A tyrosine in a short helical stretch was the landmark of this site on the target, an Immunity protein 43 domain-containing protein from Bacteroidota (the sequence may cover just one domain). Nearby lay hydrophobic loop residues and strands bearing polar and acidic side chains. The binder was a 120-residue nanobody, numbered here sequentially rather than by an antibody scheme. All structures and outcomes came from computation, and none from an assay.

Target sequence: MIFYNLDSADKRGAIEIQTEIPFKTGMHIPSDSNMITNNLFEVSKGKIFYDTIMFSDSFEHFAISKKLKELLEVNNICGWTCFPIIIKNHDVEYFVFQPTFIAGEILNLNKVNNYEENLKFDLNTWNGAGIFSLKNTTLILCTEFVKDLITKNKITNITFEEIKIE

Starting nanobody: DVQLVESGGGLVQAGGSLGLSCAASGTTSRISTMGWYRQAPGKQREMVATSSRFLPPNYADSAKGRFTISRDNAKNTVYLQMNSLKPEDTAVYYCNYIRLWSDDPNGDYWGQGTQVTVSS

Predicted structure:
Amino acid sequence: MIFYNLDSADKRGAIEIQTEIPFKTGMHIPSDSNMITNNLFEVSKGKIFYDTIMFSDSFEHFAISKKLKELLEVNNICGWTCFPIIIKNHDVEYFVFQPTFIAGEILNLNKVNNYEENLKFDLNTWNGAGIFSLKNTTLILCTEFVKDLITKNKITNITFEEIKIE
Amino acid sequence: DVQLVESGGGLVQAGGSLGLSCAASGTTSRISTMGWYRQAPGKQREMVATSSRFLPPNYADSAKGRFTISRDNAKNTVYLQMNSLKPEDTAVYYCNYIRLWSDDPNGDYWGQGTQVTVSS
Repeated sequence: MIFYNLDSADKRGAIEIQTEIPFKTGMHIPSDSNMITNNLFEVSKGKIFYDTIMFSDSFEHFAISKKLKELLEVNNICGWTCFPIIIKNHDVEYFVFQPTFIAGEILNLNKVNNYEENLKFDLNTWNGAGIFSLKNTTLILCTEFVKDLITKNKITNITFEEIKIE
Repeated sequence: DVQLVESGGGLVQAGGSLGLSCAASGTTSRISTMGWYRQAPGKQREMVATSSRFLPPNYADSAKGRFTISRDNAKNTVYLQMNSLKPEDTAVYYCNYIRLWSDDPNGDYWGQGTQVTVSS
């Protein structure tokens, strides 16, 4: 089984946004999150609105365009959710993206952190969701089907790195 | 190509505090681990602390509770706040940058080192 780390590509000139209530480092935003009670963001740098937008105060999260949101919904991709946001002085539709399914923990964290081994987790903890995370991480993982779907549909500013599972 | 610039070393009295910083420039990746290693004279280089974007920070036992690693991803900069310093913390501290899950043959980079000296 092949999974991919799904992340914003951080392309040159891409905008970043920030909010009055910063995200806490290392936290997933819950699906019913009151952490987005403000929902008001502002551009902190950059000029180009791609299909993903990074947060200046949290590199663990990103926002997605309406195009990407609808692509995932139409194809019934499970394991994620989103919340609409407002970007001050811009009439655009973007959504904070987060996984909702959390599989097991990394079994060899110390070896992965030291680059001695590939990442290991118990595949039996995965329920088949196209998008998911691992316990005690902010990784966003996806299946090859989701990677190919996003790539085929020319979604901008997104990267996939193959995660070899042992 | 990644270039690392370390700063913040120096001389400090035992019980004192010191902050180190390391800025990465060049072809950096957001999928990376940055960290601090140290080497005292006559000893092997040892990990002190590491910070990756997606994974929990990792600390050597000797650093837990006294040292705090943090990262400013916008500046590609990692910081090491060292409190309650002891003479045995005296070493050259090296910044390290590694691209996580990359096939780049030059994905492991080291700074020149900064001297930390803790006097009694």

In the starting model, the target's Tyr115 met Thr33 of the nanobody's CDR1 and Ile98 and Leu100 of its CDR3. The nanobody's Arg53 formed a salt bridge with target Asp7, while its Phe54, Leu55 and Trp101 covered largely hydrophobic surface. Each candidate was made from, and compared with, the best design so far, called the template.

L100F, in CDR3, left the ranking essentially unchanged. Leucine had rested against the target's Tyr115, whereas phenylalanine only grazed it. Elsewhere, the nanobody's Leu55 reached target Ile106 and its Ala74 reached target Phe59. The larger ring brought no evident benefit, and the template was kept.

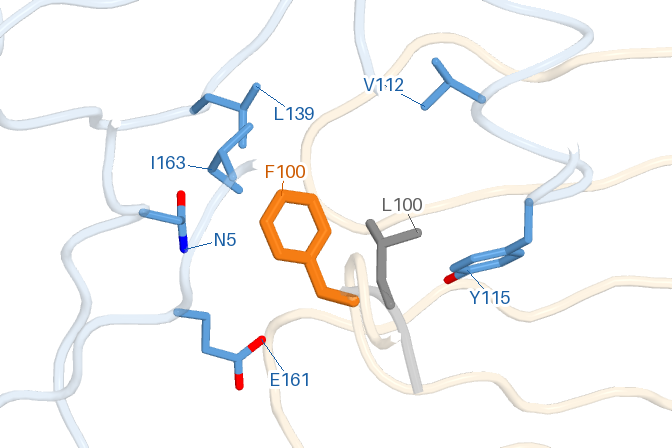
L100F with the old side chain in gray, the new one in orange and target residues, including Val112 and Tyr115, in blue. Dashes in these pictures mark polar contacts in a single prediction; the text follows the consensus of the predictions, so the two can differ.

L55H, in CDR2, was predicted to destabilize the complex. Leucine had sat against the target's Leu109, Thr137 and Leu139, but the histidine variant could not be placed reliably, so its contacts were unknown. A polar imidazole was probably a poor match for this mostly hydrophobic patch, and the mutation was dropped.

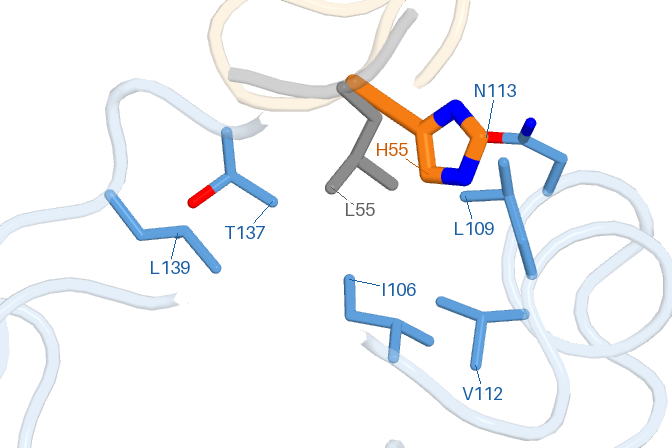
L55H laid onto the template's pose, near target Ile106, Leu109, Thr137 and Leu139.

T33I/F54M/I98F ranked lower and was set aside. The nanobody's Thr33 and Ile98 had both hydrogen-bonded to and leaned on target Tyr115, while its Phe54 had covered target Thr138 and Leu139 and paired with the Thr138 backbone. No dependable pose emerged. Losing the threonine hydroxyl, trading a flat ring for a flexible chain or adding bulk beside Tyr115 could each have been responsible.

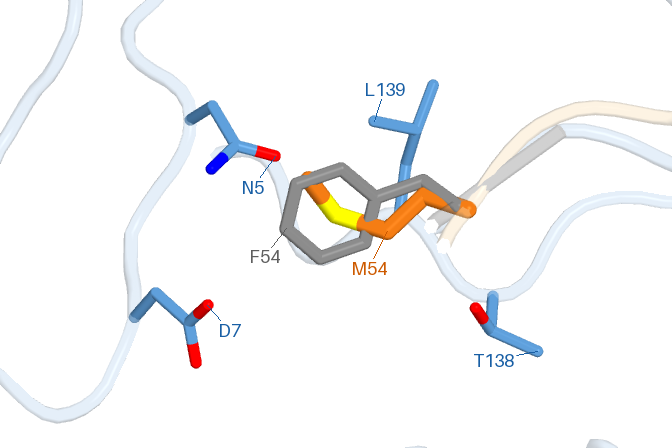
F54M beside target Asn5, Asp7, Thr138 and Leu139.

The calculation disfavored R53S/L55G/L100V, and the starting design remained the template. Arg53 had supplied the salt bridge to target Asp7 and contacts with target Phe59, Leu55 had occupied the hydrophobic patch, and Leu100 had touched target Tyr115. All three side chains became smaller, which plausibly stripped away both charge pairing and packing, although the uncertain pose could not confirm this.

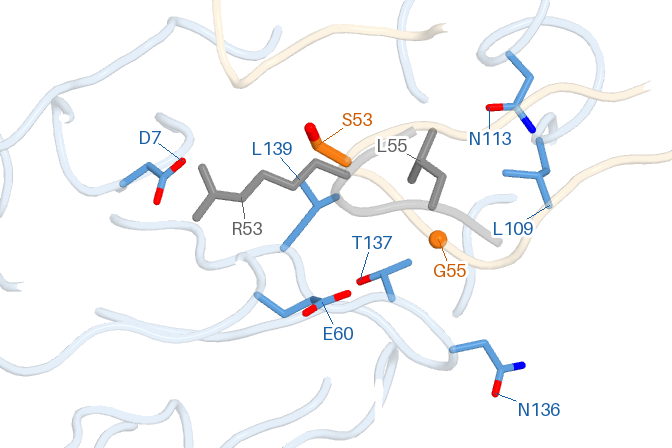
R53S/L55G laid onto the template's pose, near target Asp7, Leu109, Thr137 and Leu139.

F54Y/L55F/R99L was predicted to stabilize the complex and became the template. Tyr54 kept phenylalanine's contacts with target Thr138 and Leu139, including the backbone pairing, and added hydrogen bonds to target Asn5 and Asp7. A ring tipped with a hydroxyl seemed well suited to a spot where hydrophobic surface bordered polar side chains. Phe55 stayed on target Leu109 and Thr137 but exchanged Leu139 for Ile106. In CDR3, Leu99 made a backbone hydrogen bond to target Tyr115, which arginine had only brushed.

The nanobody's Asn58 and Trp101 also gained hydrogen bonds, to target Asn110 and Asn5 respectively, while its Thr33 and Leu100 lost contacts with Tyr115. Because the mutations arrived together, none could be credited alone.

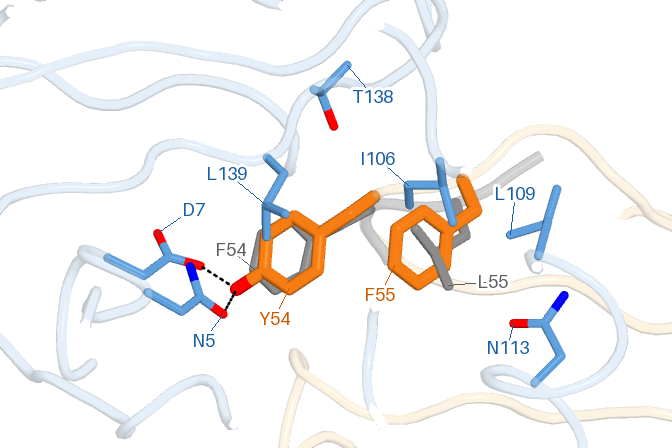
F54Y/L55F among target Asn5, Asp7, Ile106, Leu109, Thr138 and Leu139.

R30F/Y54R/L100M ranked far lower and was discarded. In the template, Arg30 of CDR1 had formed a salt bridge with target Glu16 and lain against target Met54, while Leu100 had hardly reached Tyr115. The variant had no trustworthy pose. Although arginine at position 54 might in principle have paired with target Asp7, it lacked tyrosine's aromatic ring, and R30F removed a charge pair at the same time. Either loss may have mattered.

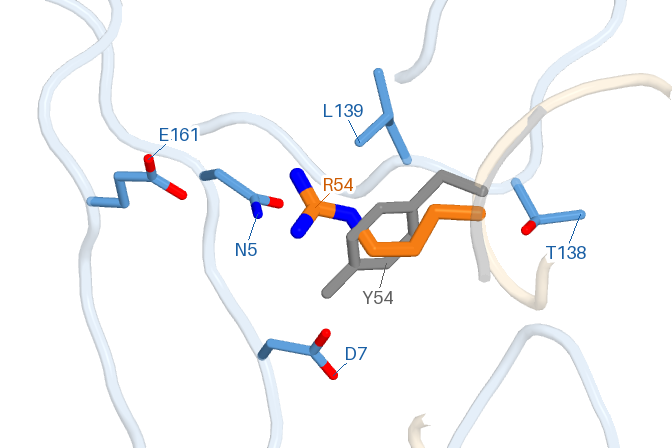
Y54R beside target Asn5, Asp7, Thr138 and Leu139.

T50H/Y54T/I98L was strongly disfavored, leaving the template in place. The nanobody's Thr50 had only skimmed target Asn113, and its Ile98 had packed against target Tyr115. The model could not settle on a pose. Threonine at position 54 retained a hydroxyl but was probably too short to span from target Leu139 to Asn5 and Asp7, though the other mutations may have contributed.

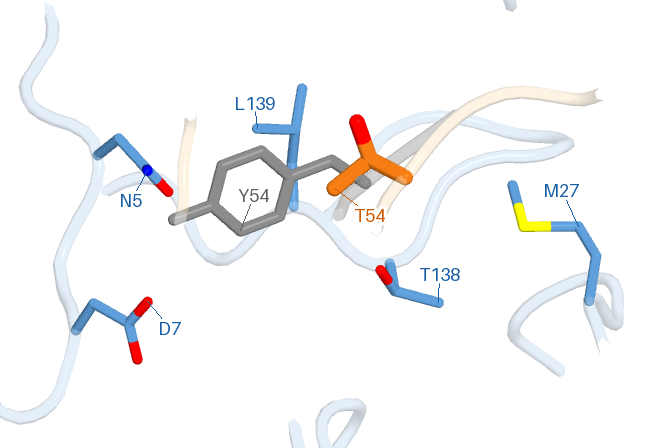
Y54T with target Asn5, Asp7, Met27, Thr138 and Leu139.

S52Y/L99P/D103N ranked about level with the template and was not adopted. In CDR2, Tyr52 reached target Asn113, where serine had made no lasting contact. Pro99 lost leucine's backbone hydrogen bond to target Tyr115, and neutral Asn103 lost aspartate's salt bridge with target Lys164. The pose moved, bringing the nanobody's Ala74 against target Ser56 and separating its Asn58 and Trp101 from target Asn110 and Asn5. Gains and losses appeared to cancel.

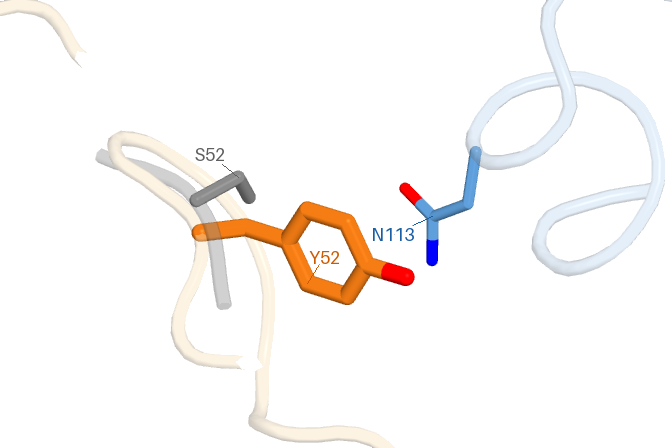
S52Y next to target Asn113.

The calculation favored T28I/L99R/D108N, which was carried forward. Position 28 in CDR1 made no persistent contact as either threonine or isoleucine. The restored Arg99 gave up leucine's backbone hydrogen bond to target Tyr115 and formed a salt bridge with target Glu161. Asn108 in CDR3 settled against Tyr115, where aspartate had made no stable contact, and the nanobody's Thr33 came to rest on target Asn113. A more positive CDR3 may have suited the nearby acidic residues, but no mutation was isolated.

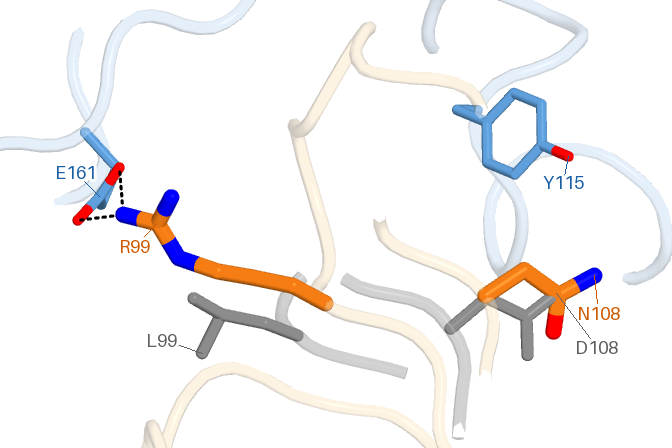
L99R/D108N with target Tyr115 and Glu161.

T33V/T50I/L100Y was predicted to destabilize the complex substantially and was rejected. Thr33 had hydrogen-bonded to and packed against target Asn113, whereas valine, similar in shape but lacking the hydroxyl, lost touch with the target. Ile50 remained marginal, like the threonine before it. Tyr100 lay against target Tyr115, where leucine had only grazed Val112 and Asn113. The nanobody's Phe55 picked up target Leu139, but its Tyr54 no longer packed on Thr138 and its Arg99 lost Glu161. These losses may have outweighed the new aromatic contact.

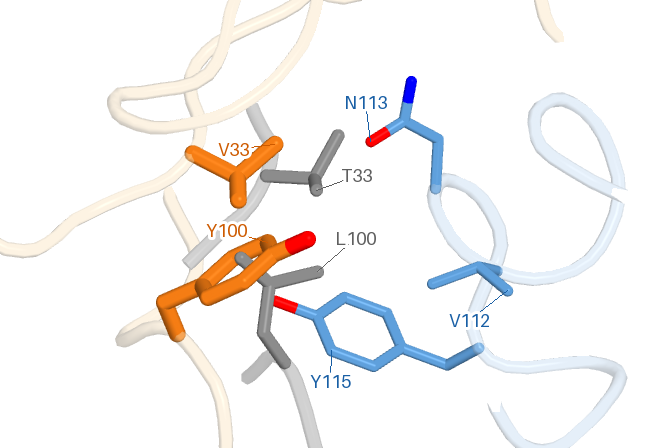
L100Y and T33V near target Val112, Asn113 and Tyr115.

With F55L/P56I/W101R, the ranking fell sharply and the template stood. Phe55 had covered target Ile106, Leu109, Val112 and Thr137, while Pro56 had scarcely met target Asn136. Trp101 had hydrogen-bonded to target Asn5 and spread across Leu119, Leu139, Glu161 and Ile163. No reliable pose was found. Since leucine at position 55 had supported a pose in the starting design, replacing the broad indole with a charged chain was a likelier cause, though freeing the CDR2 backbone from proline could also have hurt.

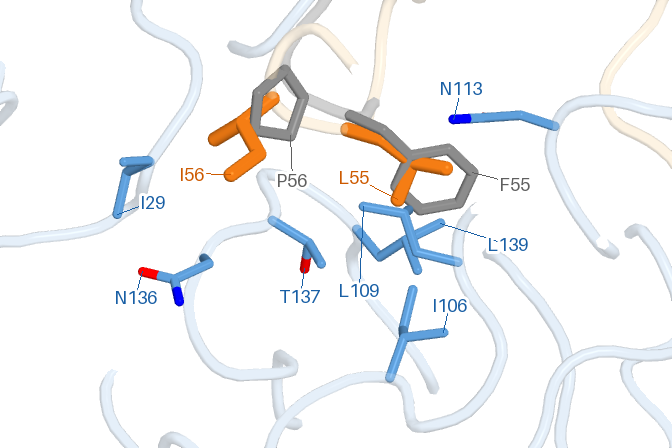
F55L/P56I near target Ile106, Leu109, Asn136, Thr137 and Leu139.

Y54P/N58D/P105R also ranked much lower and was not kept. The nanobody's Asn58 and Pro105 had been at the fringe, near target Asn110 and Tyr115, whereas its Tyr54 had been central. Proline has neither tyrosine's aromatic ring and hydroxyl nor a backbone NH, so it probably disrupted both the side-chain contacts and the pairing with target Thr138. The pose was too uncertain to check this.

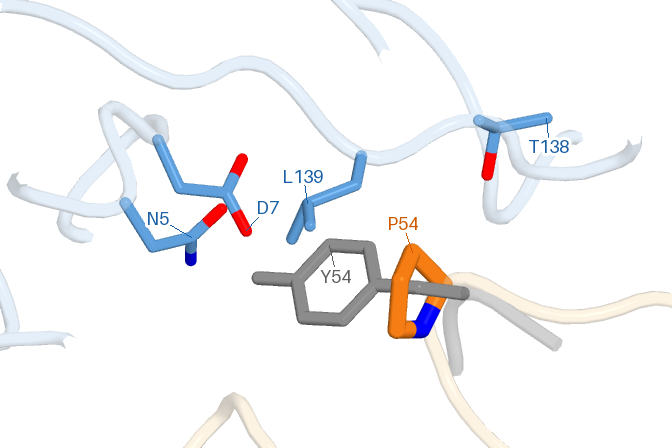
Y54P beside target Asn5, Asp7, Thr138 and Leu139.

D104V, in CDR3, was disfavored and dropped. Aspartate had made only glancing contact with target Tyr115, and valine gained a backbone hydrogen bond to it. However, the nanobody's Arg30 and Arg99 lost salt bridges with target Asp10 and Glu161, and its Trp101 lost the hydrogen bond to target Asn5. The aspartate may have helped shape the loop, which would explain effects so far from the mutation.

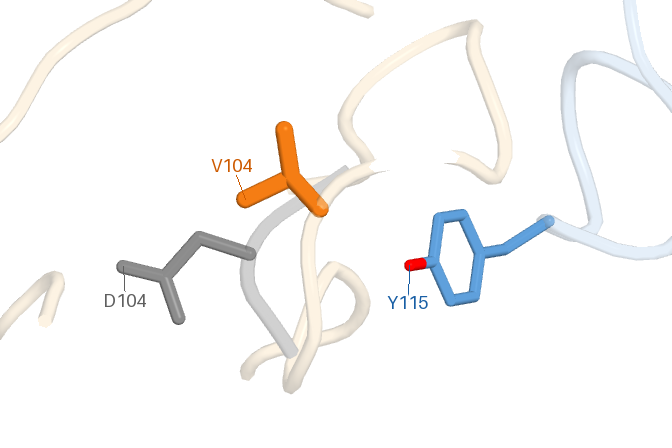
D104V next to target Tyr115.

I31L, in CDR1, ranked higher and became the template. Isoleucine had touched only target Glu161, while leucine also reached target Asn5 and Ile163. Branching one carbon farther from the backbone presumably let it fit these strands better. The pose shifted as well: the nanobody's Ser29 hydrogen-bonded to Glu161, and its Arg30 moved from target Asp10 to a salt bridge with Asp7 and a hydrogen bond to the Ala9 backbone. Its Thr33 no longer packed on target Asn113, and its Arg53 released the target's Phe59 backbone. As a lone mutation, I31L accounted for the predicted gain.

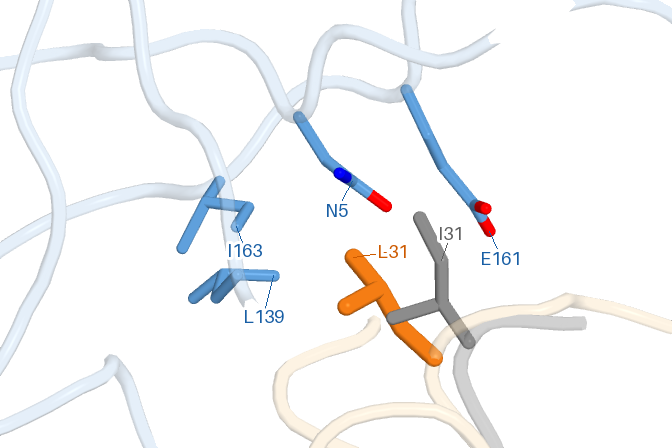
I31L with the previous binder laid onto the new pose, beside target Asn5, Leu139, Glu161 and Ile163.

I98N, in CDR3, was predicted to destabilize the complex markedly and was not retained. Isoleucine had packed against target Val112, but asparagine lay against Tyr115 instead. The nanobody's Thr33 regained target Asn113 and its Pro56 reached Leu109, yet its Tyr54 lost packing on target Asp7 and Thr138, and its Trp101 lost Ile106. A polar amide probably could not replace the hydrophobic support that isoleucine had given the interface.

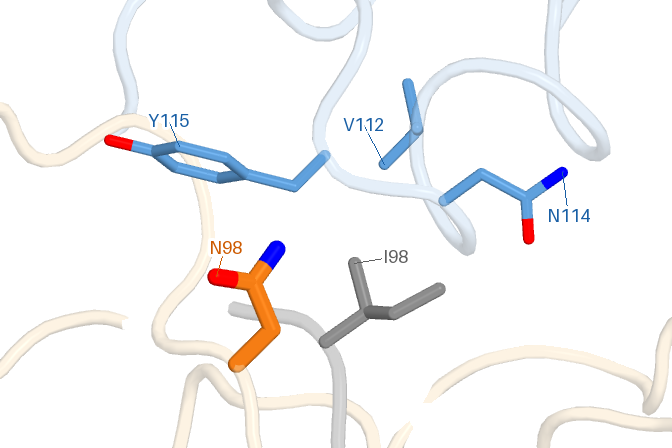
I98N among target Val112, Asn114 and Tyr115.

The best design overall was the I31L candidate, which ranked far above the start and had a confidently predicted interface. It carried T28I/I31L/F54Y/L55F/D108N, with position 99 back at its original arginine.

Final nanobody: DVQLVESGGGLVQAGGSLGLSCAASGTISRLSTMGWYRQAPGKQREMVATSSRYFPPNYADSAKGRFTISRDNAKNTVYLQMNSLKPEDTAVYYCNYIRLWSDDPNGNYWGQGTQVTVSS

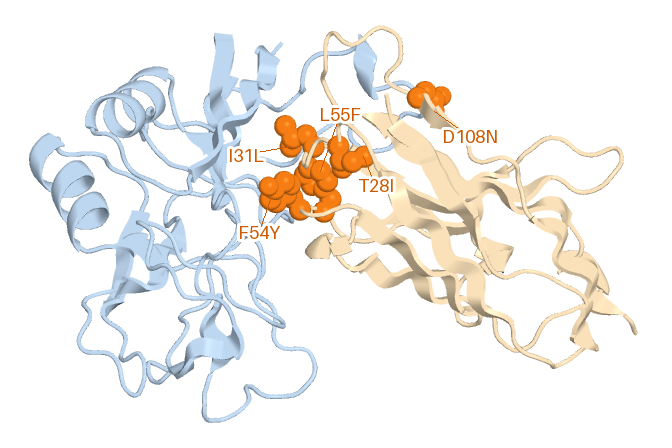
The whole final complex, with the target in pale blue, the nanobody in pale orange and side chains that differ from the start as orange spheres.

The predictions favored a binder that paired hydrophobic packing with polar contacts along the target's strands. In CDR2, this meant tyrosine at position 54, lying on target Thr138 and Leu139 and hydrogen-bonding to Asn5 and Asp7, and a large hydrophobic residue at 55, against target Ile106, Leu109 and Thr137. Arginines at 30 and 53 met the charge of target Asp7, while leucine at 31 and serine at 29 complemented the strand bearing target Glu161 and Ile163. In CDR3, the favored arrangement put isoleucine at 98 on target Val112 and tryptophan at 101 across target Ile106, Leu109, Asn118 and Leu119. The backbone of nanobody residues 99, 101 and 102 paired with that of target Asn114 and Tyr115, and the nanobody's Asn108 rested on Tyr115.

The clearest things to avoid, each disfavored on its own, were histidine at 55, asparagine at 98 and valine at 104. Every candidate lacking an aromatic residue at 54, or replacing Arg30, Thr33, Arg53 or Trp101, also ranked lower, though always alongside other mutations. Added contact with target Tyr115 was not enough for the calculation to favor a design when the contacts around target Asn5, Asp7, Thr138 and Glu161 suffered.